Student: The target is ribose 1,5-bisphosphate phosphokinase PhnN, from Pseudomonadota.

Target sequence: MEGTLVYVMGPSGAGKDSVLGRARALLPADAPVVFAHRYITRPADSGGENHVALSRAEFATRLAHGLFAYHWHAHGNDYGVGREIHDWRRAGMAVVVSGSRDHFQKTGGLDSLARPVLITASPQRLEQRLATRGRETAVQAVARLDRADAYRIDDPRLMTIVNDGPLDEAATRFVTLLATLAYSGDALRRA

Starting minibinder: GFPEKEIKAVERKMNPIFLFKLFKLRKKASKLGASDEDLFKIADKAFDKNMRDVKKTRKILEAR

Co-folded model of the target and the binder:
């Protein structure tokens, strides 16, 4: 039985990468859950820790040889998720992917075993986090909040986690969801 | 009361313990054929209780 694909999305300021990072640390060692690394054409020291940096040339080579299960372009960079997730899912592992709403929509929701998860926050919390993160002008912050306010995912399978409070609460909520999705494959059930 | 650093350390231990127990329960429930929907309901209730216990523990430690 194929493992669940957990496809995680969220607007800027929601703390998606922080929630995923803390969730990875909270996960019991023998849980049949893996977090996929993303391959990205931006430098390794930028963004989250699920990132393997590739030059644009190497990314293009791997893309041309069909070595990504998913790929998309955003914010001047290319993003890839490696084909190894197919092997992990066939082994019965639930696979967590930090994805893109636009990619999810363009693919029609991936597959029937996919579980879209939105990590979001209240508008006030999003505004607070975006305003304090950098040296953005008020105009840029408002533009980002408008985009976040329009951040909608229309899929009946969608599960939402609101990250307004302590990080550990949102991360524990996410790992609670992963526990309910783990062991859904026949091979792990029969063990 | 206890320093904030020590309170946070206790809180951070409670969640891994809860999750370890939840994963063991989930594995056993799958072998018994429990429905995924029933398991979601059980897990939601268990999560809510754990968060209430974390909140209660913080209040106790803050009051000392």

All structures and binding outcomes here are computed predictions, untested by experiment.

Binder Asn15 hydrogen-bonds to target Asp168 and Thr172, binder Asp44 forms a salt bridge with target Arg173, and binder Phe47 rests on target Thr172 and Arg173. Say we engineer in Asn15Lys/Asp44Thr/Phe47Ile. Gain, loss, or no real change in binding?

Tutor: A large predicted loss, so the start remains our working design. The variant has no reliable bound position. Giving up a charge pair, an aromatic ring and a compact hydrogen-bonding group together probably removes too much support, though no single swap can be blamed.

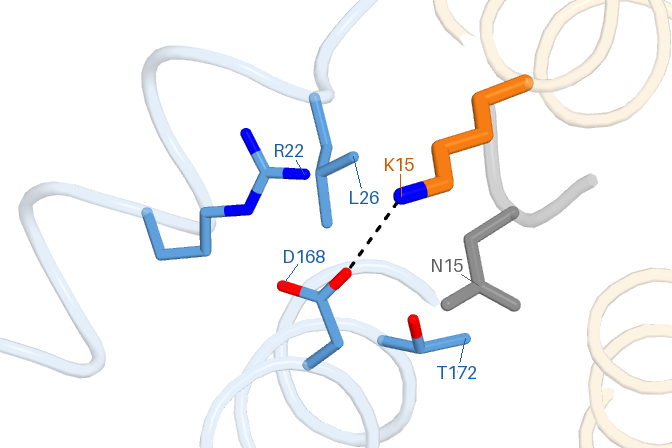
Asn15Lys, with the old side chain in gray, the new one in orange, and target Arg22, Leu26, Asp168 and Thr172 in blue. Throughout, dashed lines are the polar contacts of just the one model drawn; the text goes by what most predictions agree on, which may be fewer bonds.

Student: Binder Phe23 nestles among target Leu27, Pro28, Ala31, Val175, Ala179 and Tyr183. Paired with another replacement for Asn15, as Asn15Thr/Phe23Tyr, does changing it help or hurt?

Tutor: It hurts badly in the prediction, and the docking is again uncertain. Tyrosine's hydroxyl may be costly to bury in that mostly nonpolar patch, but the threonine could also contribute.

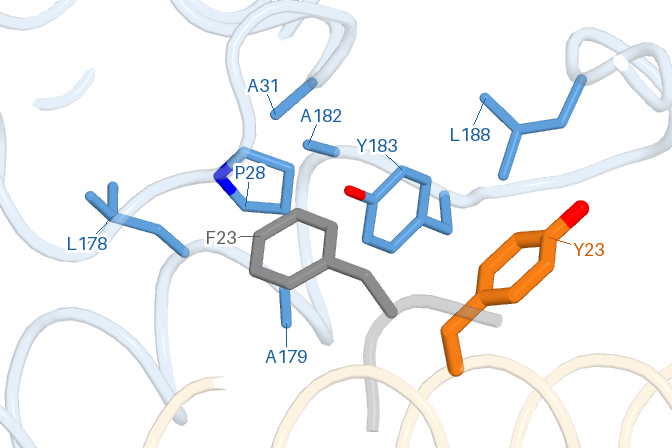
Phe23Tyr among target residues including Pro28, Ala31, Ala179 and Tyr183.

Student: Binder Phe20, on the first helix, only grazes target Pro28, and the binder's terminal Arg64 has no lasting contact. What's the binding verdict on Phe20Lys/Arg64Ala?

Tutor: Favorable: stronger predicted binding, and this becomes the working design. Lys20 lies against target Pro28, while Ala64 stays out of the interface. Lysine may suit an edge position, offering a carbon chain for contact and a charged tip for water. These small contact changes don't settle which swap helps.

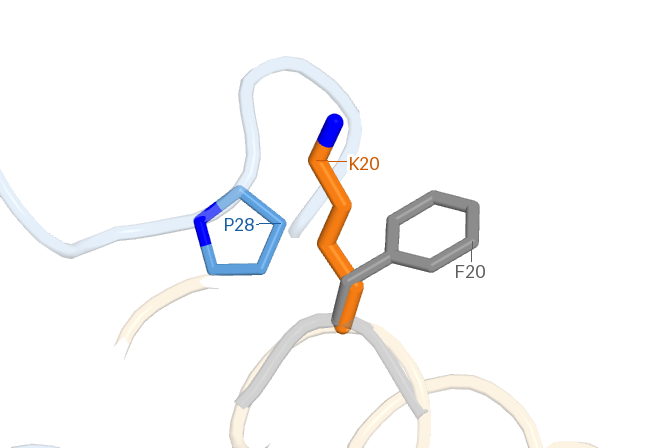
Phe20Lys beside target Pro28.

Student: Binder Ser30 brushes target Tyr183, Asp186 and Arg190, while binder Phe47 covers target Thr172, Arg173 and Thr176. Say we introduce Ser30Arg/Phe47Tyr. Gain, loss, or no real change?

Tutor: A predicted gain, and both swaps carry forward. Arg30 forms a salt bridge with target Asp186 and a hydrogen bond to the backbone of target Thr180. Binder Arg26 now pairs with that aspartate too. Tyr47 keeps the ring contacts and hydrogen-bonds to the backbone of target Glu169. Arginine's reach plausibly helps it engage the target's loop, but either swap could supply the benefit.

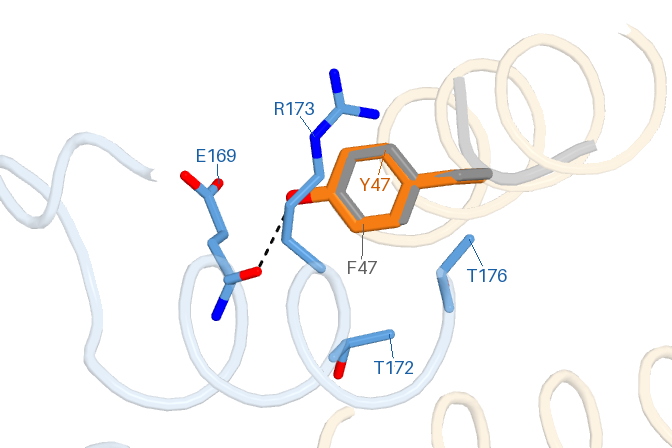
Phe47Tyr with target Glu169, Thr172, Arg173 and Thr176.

Student: With Arg30 and Tyr47 making those polar links, does Arg30Lys/Tyr47Phe help or hurt?

Tutor: It is predicted to hurt greatly. Lys30 lies against target Tyr183 and Leu188, and both salt bridges to target Asp186 disappear. Phe47 keeps the packing without the hydrogen bond. Lysine may be a poor stand-in for arginine's broad, branched tip despite sharing its charge, although this pair doesn't isolate that effect.

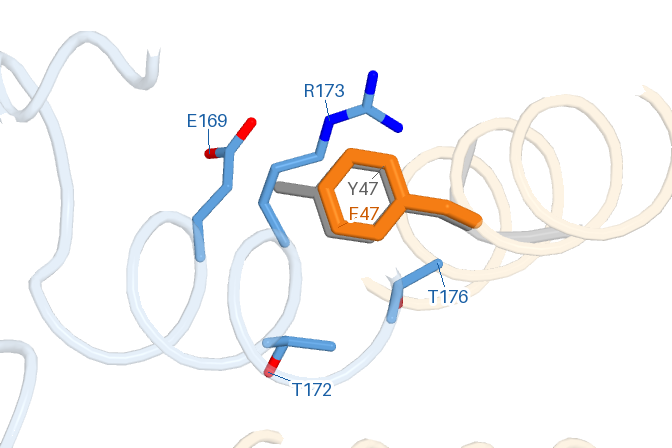
Tyr47Phe with target Glu169, Thr172, Arg173 and Thr176.

Student: Binder Leu22 sits against target Thr176 and Ala179. Ala43, on the binder's second helix, just reaches target Thr176 and Thr180. What's the verdict on Leu22Met/Ala43Val?

Tutor: Unfavorable: much weaker predicted binding. Val43 makes fuller contact with both threonines, but Met22 only skims target Ala179, and binder Arg26 loses its salt bridge. Leucine's shape may fit better, or valine's bulk may nudge the binder off the target's helix.

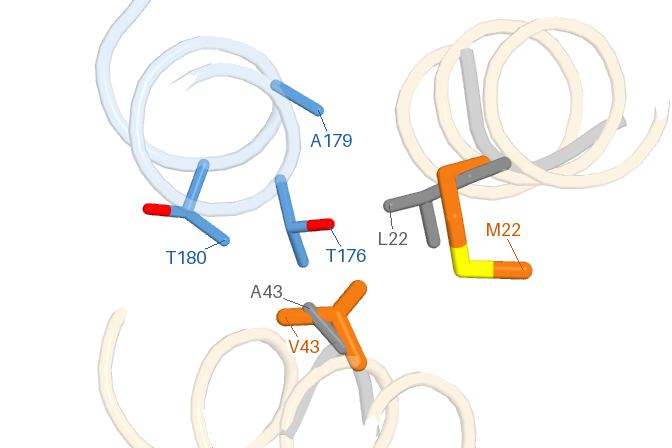
Ala43Val and Leu22Met with target Thr176, Ala179 and Thr180.

Student: Binder Phe18 leans on target Thr172. Say we change it along with the lightly touching Ala43, making Phe18Tyr/Ala43Arg. Gain, loss, or no real change?

Tutor: A large computed loss, with no dependable placement on the target. A long, charged arginine probably struggles to fit where alanine faces the target's helix. The added hydroxyl at position 18 can't be judged separately.

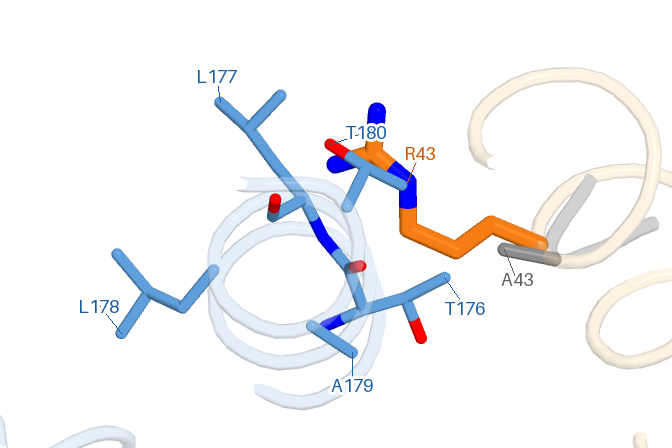
Ala43Arg, overlaid on the working design's pose, with target Thr176 through Thr180.

Student: Binder Phe23 occupies its nonpolar patch, and binder Tyr47 spans the target's helix from Glu169 to Thr176. Does Phe23Trp/Tyr47Lys help or hurt?

Tutor: It hurts severely in the prediction, leaving the new contacts too uncertain to read. Tryptophan may be too big for the patch, while lysine gives up a flat ring that rests against the helix.

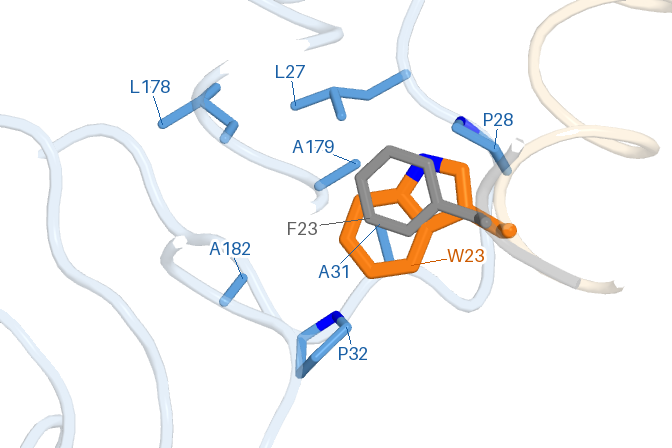
Phe23Trp among target residues including Leu27, Pro28, Ala31 and Ala179.

Student: Binder Asn15 now hydrogen-bonds to target Asp168 and touches Thr172. Binder Lys27 has no regular partner, and binder Met51 contacts target Glu169 and Thr172. What's the verdict on Asn15Met/Lys27His/Met51Lys?

Tutor: Unfavorable: far weaker expected binding, with no convincing bound arrangement. Methionine can't reproduce asparagine's hydrogen bonding, and lysine brings charge to a position used for packing. Either might matter, but all three swaps are entangled.

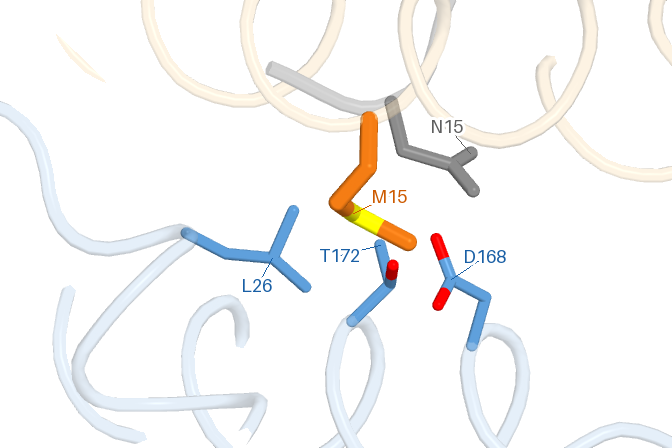
Asn15Met, overlaid on the working design's pose, with target Leu26, Asp168 and Thr172.

Student: Binder Arg30 and Asp44 pair with target Asp186 and Arg173, respectively, and binder Ala43 makes only glancing contact. Say we build Arg30Ser/Ala43Asn/Asp44Tyr. Gain, loss, or no real change?

Tutor: A predicted loss. Ser30 touches target Tyr183, Asn43 hydrogen-bonds to target Thr180, and Tyr44 lies along the target's helix, bonding to the backbone at Arg173 and Leu177. However, the salt bridges to target Asp186 and Arg173 are gone. The new contacts apparently don't repay what is removed.

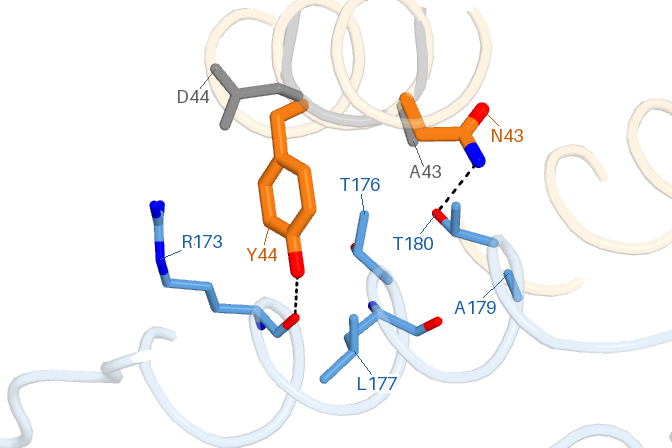
Asp44Tyr and Ala43Asn with target Arg173, Thr176, Leu177, Ala179 and Thr180.

Student: Binder Arg26 bonds to the target's backbone at Ala179 and Leu181, rests on target Ala179 and Tyr183, and pairs with target Asp186. Binder Asn15 still bonds to target Asp168. Does Asn15Ser/Arg26Met help or hurt?

Tutor: Neither: predicted binding is about the same, so the working design stays. Ser15 hydrogen-bonds to target Thr172 and touches target Leu26. Met26 loses arginine's polar links but keeps its packing. This suggests that position 26 works largely through nonpolar contact and that a small polar residue suffices at 15, though opposing effects could be cancelling.

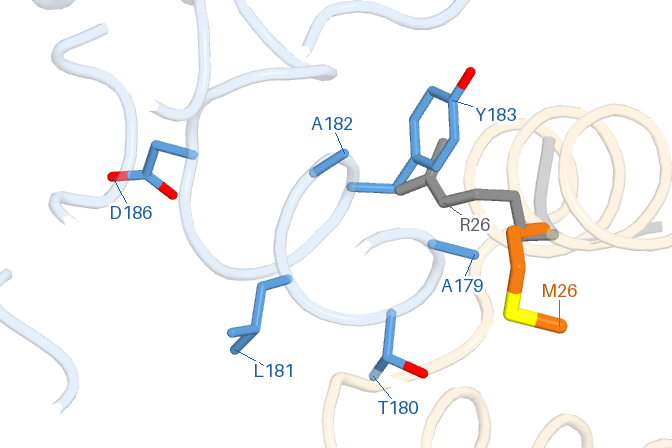
Arg26Met with target Ala179 through Tyr183 and Asp186.

Student: Binder Pro16 touches target Leu26, while binder Arg26 and Tyr47 have their packing and polar links. What's the verdict on Pro16Lys/Arg26Ile/Tyr47Phe?

Tutor: Favorable: stronger predicted binding, and all three swaps join the working design. Lys16 still touches target Leu26, Ile26 fits against target Ala179, Thr180 and Tyr183, and Phe47 retains the ring contacts. Binder Phe23 also picks up target Leu27 and Pro32.

Isoleucine may suit that largely nonpolar surface, and replacing proline may ease the first helix, but neither is isolated. The gain comes despite losing the salt bridges to target Asp186 and the hydrogen bond to target Glu169, so those links seem dispensable here. It also points toward Lys30 as the likelier problem in Arg30Lys/Tyr47Phe.

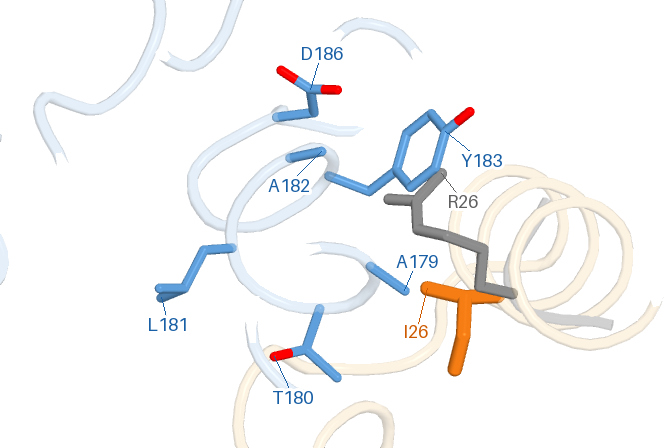
Arg26Ile with target Ala179 through Tyr183 and Asp186.

Student: Binder Arg12 pairs with target Asp168 but lies against the similarly charged target Arg22. Say we replace it along with the two packing residues Ile26 and Phe47, making Arg12Val/Ile26Tyr/Phe47Pro. Gain, loss, or no real change?

Tutor: A large predicted loss. Val12 hardly reaches the target, Tyr26 keeps isoleucine's partners, and both Pro47 and binder Asn15 lose contact with target Thr172. Proline is a reasonable suspect because it lacks the backbone hydrogen a helix relies on, though the missing salt bridge or tyrosine's bulk could contribute.

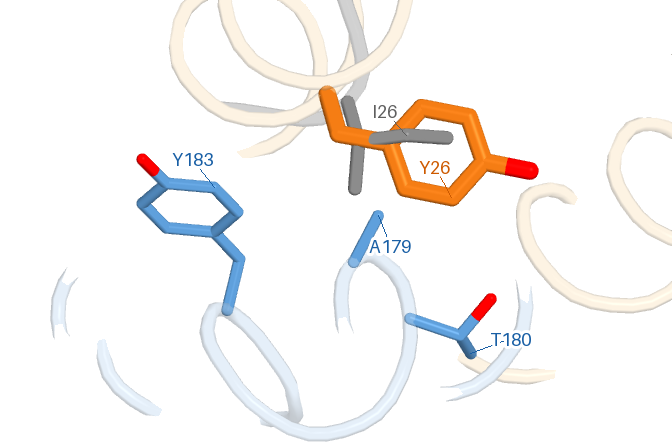
Ile26Tyr with target Ala179, Thr180 and Tyr183.

Student: Binder Arg12 has those same charged neighbors, and binder Lys27 now rests on target Tyr183. Does Arg12Tyr/Lys27Ile help or hurt?

Tutor: Neither, by prediction, so the swaps aren't kept. Tyr12 contacts target Arg22 and Leu26 and bonds to the backbone of target Ala25, while Ile27 stays on target Tyr183. New contacts and relief from repulsion may offset the lost salt bridge.

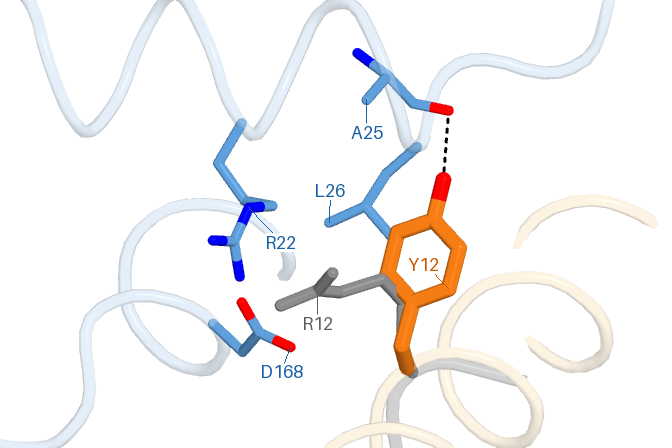
Arg12Tyr with target Arg22, Ala25, Leu26 and Asp168.

Student: Binder Asp36 meets the target's loop, touching Ser184 and bonding to the backbone of Gly185. Binder Val54 has no consistent contact. What's the verdict on Asp36Glu/Val54Lys?

Tutor: Indifferent: no real change in predicted binding, and the working design stands. The longer Glu36 forms a salt bridge with target Arg115 and a hydrogen bond with target Ser184, while Lys54 remains unengaged. The bond to target Gly185 and some packing elsewhere disappear, so this may be an even trade.

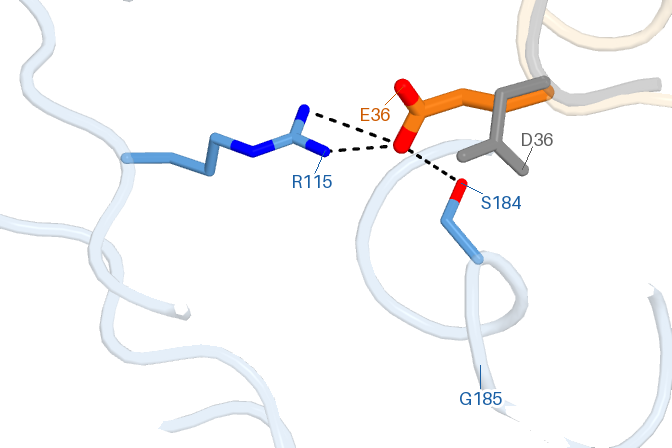
Asp36Glu with target Arg115, Ser184 and Gly185.

Student: Which design ranks best overall?

Tutor: The one carrying Pro16Lys/Phe20Lys/Arg26Ile/Ser30Arg/Arg64Ala, with position 47 back to phenylalanine. Its predicted binding is far better than the start's, and its interface is modeled with confidence.

Its sequence: GFPEKEIKAVERKMNKIFLKKLFKLIKKARKLGASDEDLFKIADKAFDKNMRDVKKTRKILEAA

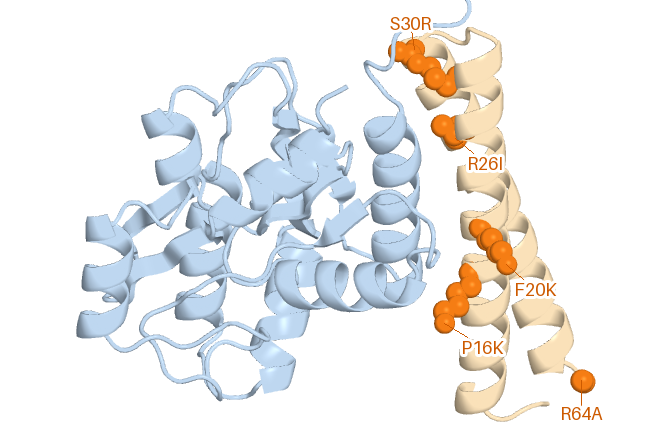
The whole final complex, with the target in pale blue, the binder in pale orange, and side chains that differ from the start as orange spheres.

Student: So what does this target want from a binder?

Tutor: The predictions favor a nonpolar face laid along the target's helix from Glu169 to Leu181. The binder's first helix supplies Phe18, Leu19, Leu22, Phe23 and Ile26, with Phe23 also reaching the target's Leu27 to Val33 stretch. Its second helix adds Phe40, an aromatic ring at 47 and Met51.

Around that face, they favor a small polar residue at binder position 15, arginine at 30 near target Tyr183, alanine at 43, and aspartate at 44. Binder positions 12, 27, 36 and 54 appear more forgiving.

They disfavor variants that enlarge binder Phe23 or Ala43, replace Leu22 or Arg30, put a long side chain at 15, or remove the aromatic ring at 47. Since every variant combines swaps, these preferences are inferences, but close nonpolar fit looks like a better guide to predicted binding than extra hydrogen bonds or salt bridges.